Substitutions in a minibinder directed at a Pseudomonas ABM domain

A lone phenylalanine is the only aromatic residue in the binding site studied here, on an ABM domain-containing protein from Pseudomonas. It lies on a strand, near helices that present methionine, isoleucine and several charged side chains.

Target sequence: MLQKKVVGTLEVLISSIKDLSLESSILACLSRLRAARGCLEYRFTRSHEQPDLWILQSQWASEEDMENHMGCRDLTDLIQLLAKFSRALQFSTRNGGGANAL

Starting sequence of the 89-residue minibinder: MKIIELIKTLKKTLDEVLENVPLTLEELFEKVEEILEEFDVEYEFDGGEDLPGRVRYFDKERGIWRTLVIFVYDENDNVVPLYVPPREN

All structures, and every verdict on whether a substitution strengthened, weakened or maintained binding, were computed rather than measured. Each round began from the running best, and its substitutions were carried forward only if the variant outranked that design.

1. P85N replaced a binder loop proline that only grazed target F91 and T93. Predicted affinity was essentially unchanged, and the starting design remained the running best. The asparagine formed main-chain hydrogen bonds with target F91 and T93, and binder R87 also paired with the T93 backbone. However, that arginine lost its salt bridge to target E63 and its contacts with N95, which may have offset the gains.

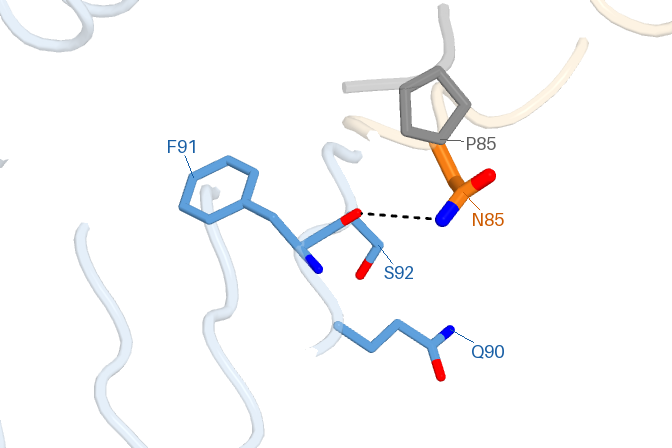
P85N near target Q90, F91 and S92, with the old side chain in gray, the new one in orange and target residues in blue. The close-ups each come from a single predicted structure, whose polar contacts are dashed; the description keeps to bonds found in a majority of the models.

2. R62K/D74W/R87S changed two binder loop arginines, both salt-bridged to target E63, and a strand aspartate whose backbone bonded to target K84. Binder R87 also lay along target T93, R94 and N95. The variant ranked worse. The binder shifted, K62 found no stable partner, the W74 backbone bonded to target Q80, and S87 offered hydrogen bonds but no charge. Loss of the salt bridges was a plausible cause, although no substitution was tested alone.

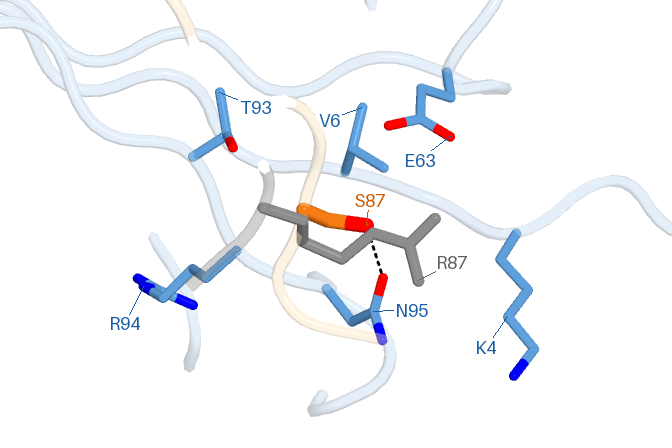
R87S with nearby target residues, including E63, T93, R94 and N95.

3. V72Q placed an amide on the binder's third strand, where valine had rested against target helix residues Q80 and A83. Predicted affinity decreased sharply, and no reliable binding arrangement emerged. The longer, polar side chain probably suited this close nonpolar contact poorly.

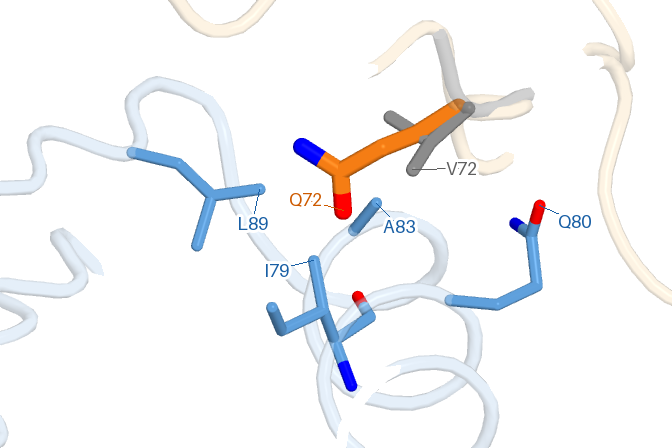
V72Q superimposed on the earlier design's pose, beside target I79, Q80, A83 and L89.

4. V21G/V69L/P85N combined the proline replacement near target F91 and T93 with changes at a loop and a strand position, neither in lasting contact with the target. This design scored above the starting one and became the running best. Binder N85 again paired with the backbone of target F91 and T93, and binder T67 gained contact with target M70. G21 and L69 still had no steady partner. Since P85N alone had been neutral, one or both may have helped indirectly, in a way the contacts did not reveal.

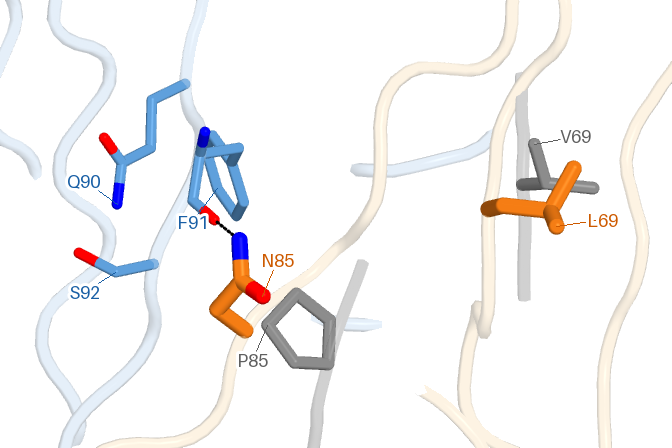
P85N and V69L, shown with target Q90, F91 and S92.

5. V84Y enlarged a binder loop residue that sat against target F91. It was predicted to impair binding severely. The tyrosine reached both M70 and F91 of the target, but binder T67 lost its contact with M70, and the N85 side chain lost its hydrogen bond to the F91 backbone. The bulky ring may have crowded its neighbours out of position.

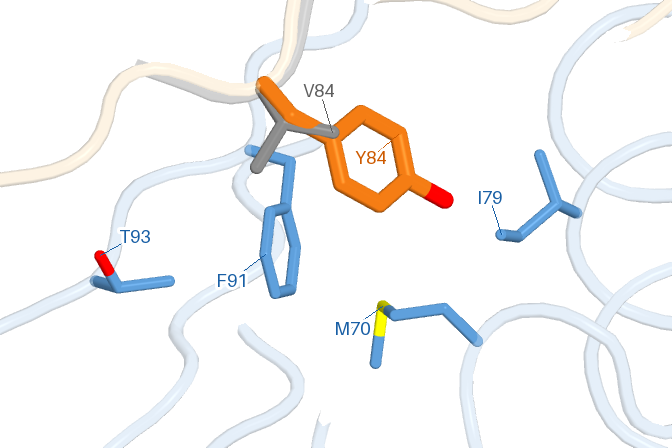
V84Y among target M70, I79, F91 and T93.

6. G47D added a charge to the binder's first strand, at a position with no persistent target contact. The ranking hardly moved, and glycine was retained. The aspartate likewise engaged nothing on the target, presumably being too distant to matter.

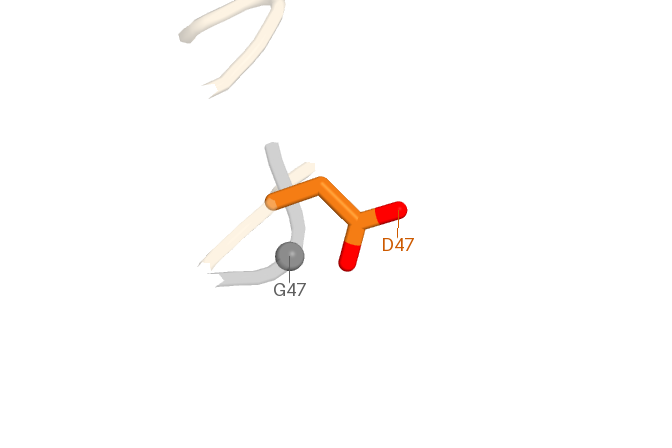
G47D, with no target residue near enough to be drawn.

7. R54F/T67Y/V72Y introduced aromatic rings at three binder strand positions. R54 had skimmed target E67, M70 and G71; T67 had hydrogen-bonded to target E67 and leaned on M70; V72 had contacted target A83. The variant ranked far lower and could not be placed on the target with confidence. Steric crowding against the helices was a likely explanation, but it could not be assigned to any one ring.

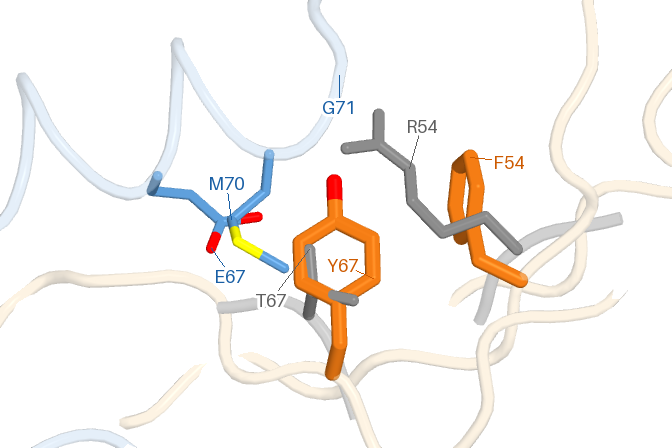
T67Y and R54F overlaid on the earlier design's pose, near target E67, M70 and G71.

8. R54L changed only that second-strand arginine, at the fringe of target E67, M70 and G71. Predicted affinity decreased. The leucine stayed in marginal contact with target M70 and G71, while binder R66 came to rest on target E67. These small differences did not explain the decline.

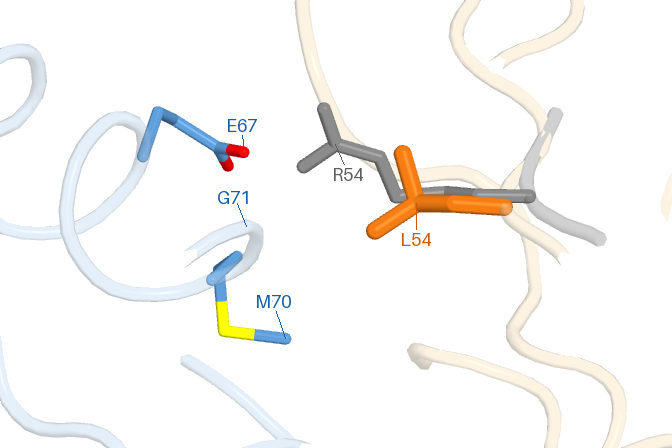
R54L beside target E67, M70 and G71.

9. N85L removed the binder amide that hydrogen-bonded to the backbone of target F91, at a residue whose main chain paired with F91 and T93. The variant scored level with the running best and was not adopted. Leucine preserved the main-chain pairing and lay against target Q90 and S92, suggesting that the side-chain hydrogen bond was dispensable.

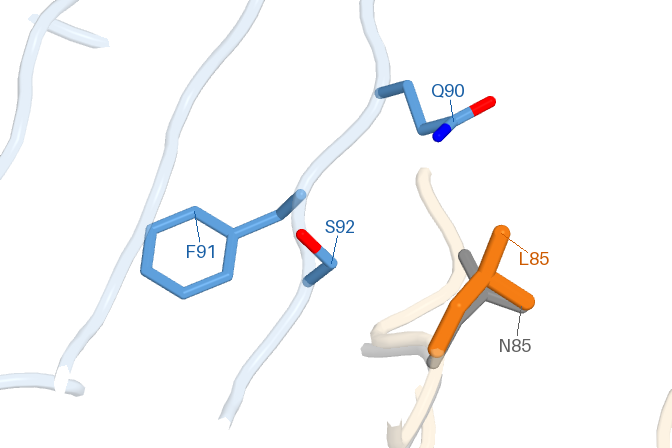
N85L alongside target Q90, F91 and S92.

10. Y83M exchanged a tyrosine on the binder's fourth strand that made only glancing contact with target F91. The substitution was predicted to improve binding and was carried forward. Methionine touched F91 just as lightly, so the interface contacts gave no reason for the gain.

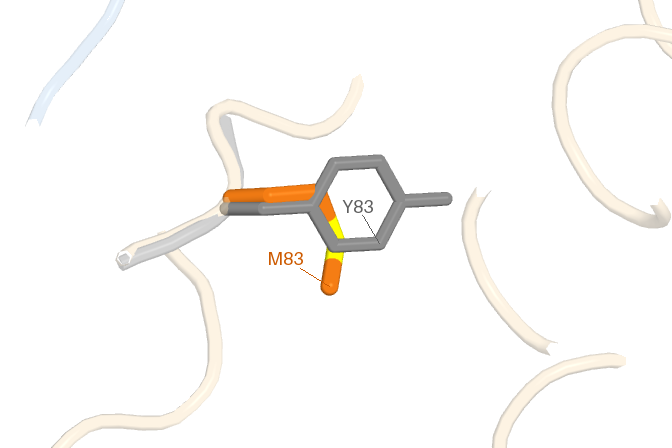
Y83M, with no target residue within drawing range.

11. R66H/E75Y/R87I altered three charged binder residues. R66, on the third strand, had formed a salt bridge with target E63. In the loops, E75 had by now hydrogen-bonded to target S15 and A83, and R87 had touched target S92 and paired with T93. The design scored far below the running best. H66 and Y75 scarcely reached the target, whereas I87 kept the backbone pairing and contacted target S92 and R94. The lost polar interactions at binder positions 66 and 75 were thus the likelier cause, though neither was isolated.

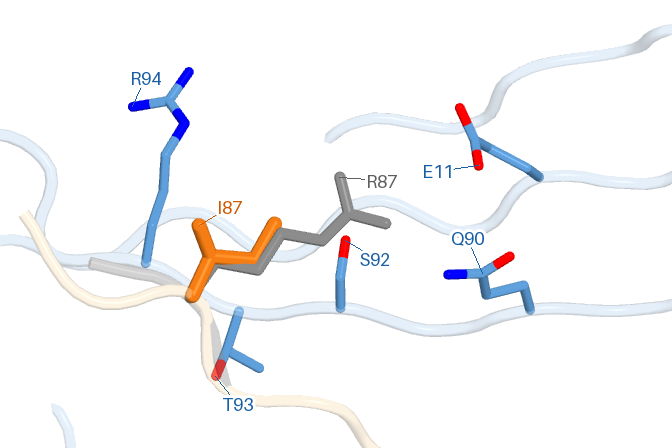
R87I with target E11, Q90, S92, T93 and R94.

12. N85P returned proline to the binder loop position that paired with target F91 and T93. A large decrease in predicted affinity followed. Main-chain pairing disappeared at both binder residues 85 and 87, although proline kept a hydrogen bond to target T93. Proline lacks a backbone NH and restricts chain geometry, which probably prevented the loop from aligning with the target strand. Because the opposite exchange had been neutral in round 1, the value of this pairing apparently depended on the substitutions acquired since.

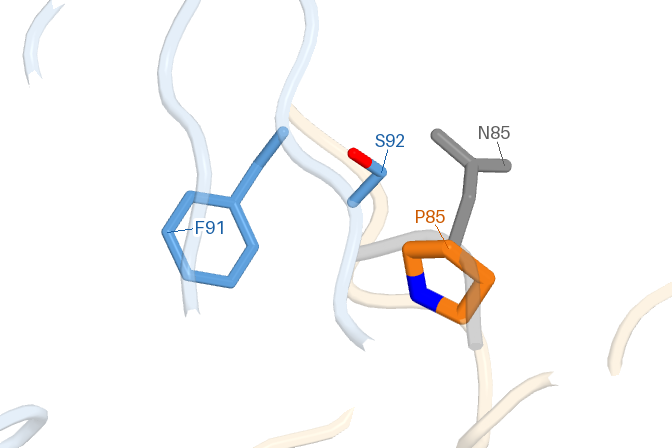
N85P next to target F91 and S92.

13. I70L rearranged the branching of a residue on the binder's third strand that just brushed target M70 and I79. Predicted binding was about the same, so isoleucine stayed. Leucine settled against target I79, but a side chain of equal size seemed to add little.

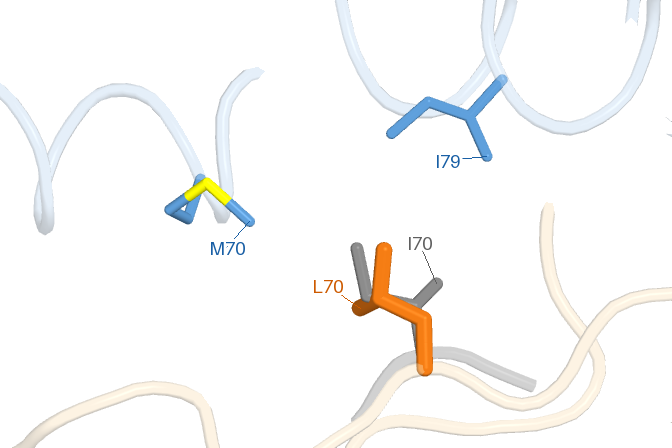
I70L facing target M70 and I79.

14. I70F put an aromatic ring in place of the same isoleucine, still loosely apposed to target M70 and I79. The variant ranked higher and became the running best. Phenylalanine contacted target M70, I79 and F91 together; binder V84 also reached target M70, and binder D50 hydrogen-bonded to target T76. Given the neutral result with leucine, the larger ring probably filled a hydrophobic space between the target's helices and strand that the smaller side chains could not span.

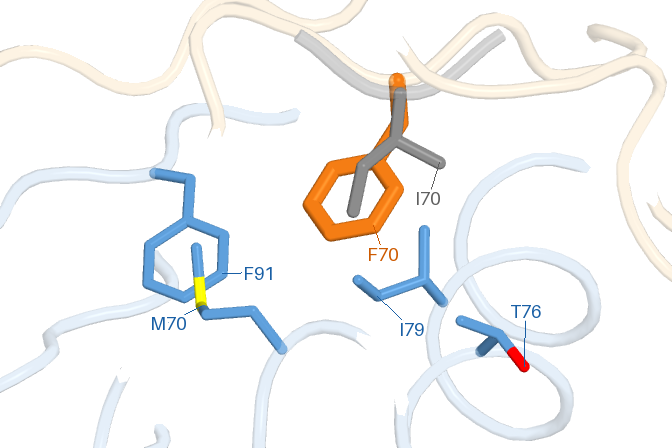
I70F among target M70, T76, I79 and F91.

15. R54E reversed the charge of the binder arginine bordering target E67, M70 and G71. The design ranked comparably and was set aside. Glutamate remained peripheral, and binder R66 gained a salt bridge to target E67, while binder D50 and T67 lost hydrogen bonds to target T76 and E67, respectively. These changes may have balanced, and the decline with R54L was evidently not simply a matter of losing positive charge.

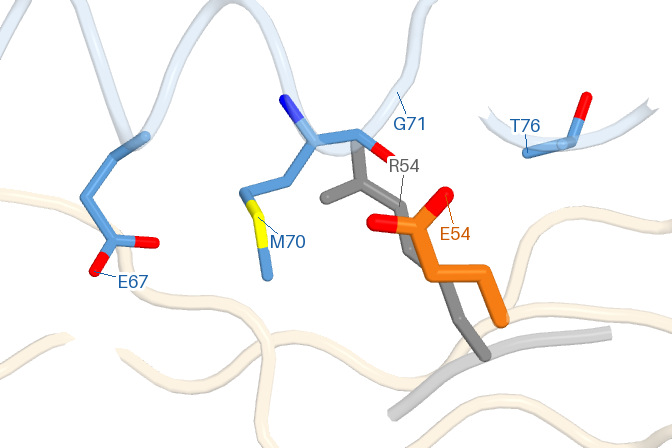
R54E near target E67, M70, G71 and T76.

16. E61W/F70R/V84Q replaced a binder loop glutamate lying against target N100, along with the two binder residues that shared contact with target M70 and F91. Predicted affinity fell steeply, and modelling yielded no dependable complex. Burying a charge and an amide against a hydrophobic patch would be costly, making F70R and V84Q reasonable suspects, although E61W could not be excluded.

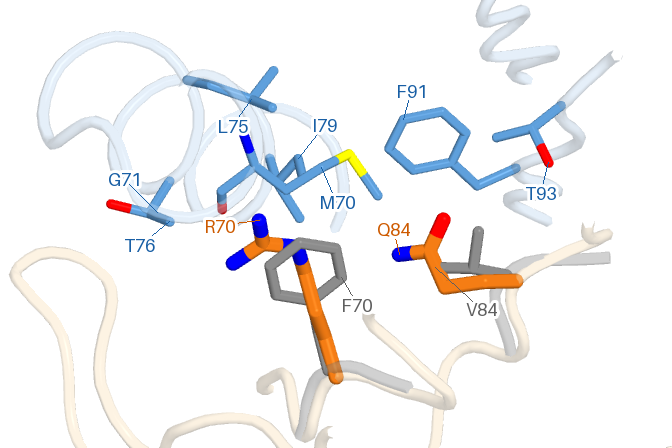
F70R and V84Q placed on the earlier design's pose, with target residues including M70, I79 and F91.

17. R54S/R62T/N85T installed small hydroxyl-bearing residues in the binder. R54 had bordered target E67, M70 and G71, R62 had formed a salt bridge with target E63, and N85 had paired with target F91 and T93. Predicted affinity held steady, and the running best was unchanged. S54 had no consistent contact and T62 lost the salt bridge, but T85 maintained the main-chain pairing, again suggesting that the backbone mattered most at that position.

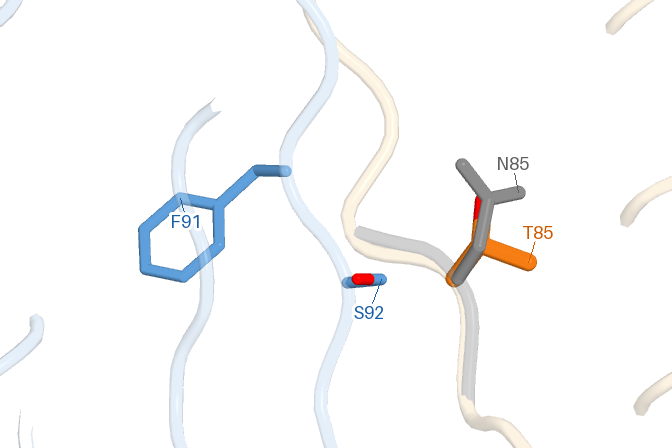
N85T beside target F91 and S92.

The best design overall was that of round 14, which carried V21G/V69L/I70F/Y83M/P85N. It ranked far better than the starting design, and its interface was predicted with confidence.

Final sequence: MKIIELIKTLKKTLDEVLENGPLTLEELFEKVEEILEEFDVEYEFDGGEDLPGRVRYFDKERGIWRTLLFFVYDENDNVVPLMVNPREN

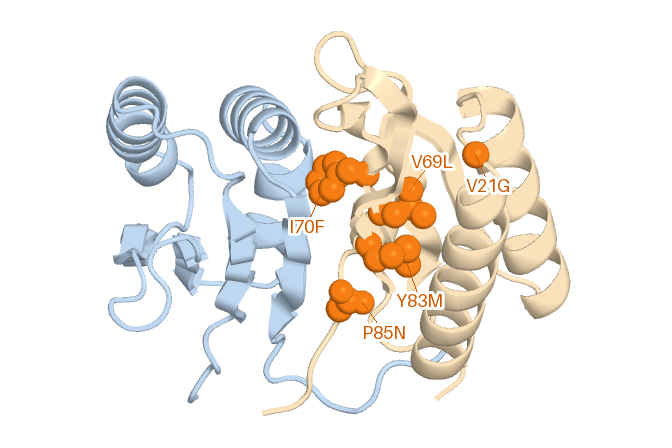
The final complex, with the target in pale blue, the binder in pale orange and side chains that differ from the start as orange spheres.

Taken together, the predictions favored a binder that covered the hydrophobic patch of target M70, I79 and F91 while pairing with the adjacent strand. Binder position 70 was best served by phenylalanine, and positions 72 and 84 by compact, nonpolar valines. Position 85 accepted asparagine, leucine or threonine, all able to bond through their backbone to target F91 and T93. Around this core, the predictions supported keeping binder R66 against target E63, T67 against target E67 and E75 against target S15, although that evidence came only from combined substitutions. They also preferred methionine to tyrosine at binder position 83 and disfavored leucine at 54, without a clear structural reason. The changes to avoid in the binder were glutamine at 72, tyrosine at 84, proline at 85 in the improved design and, less certainly, charged or polar side chains facing the hydrophobic patch and large rings at 67 or 72.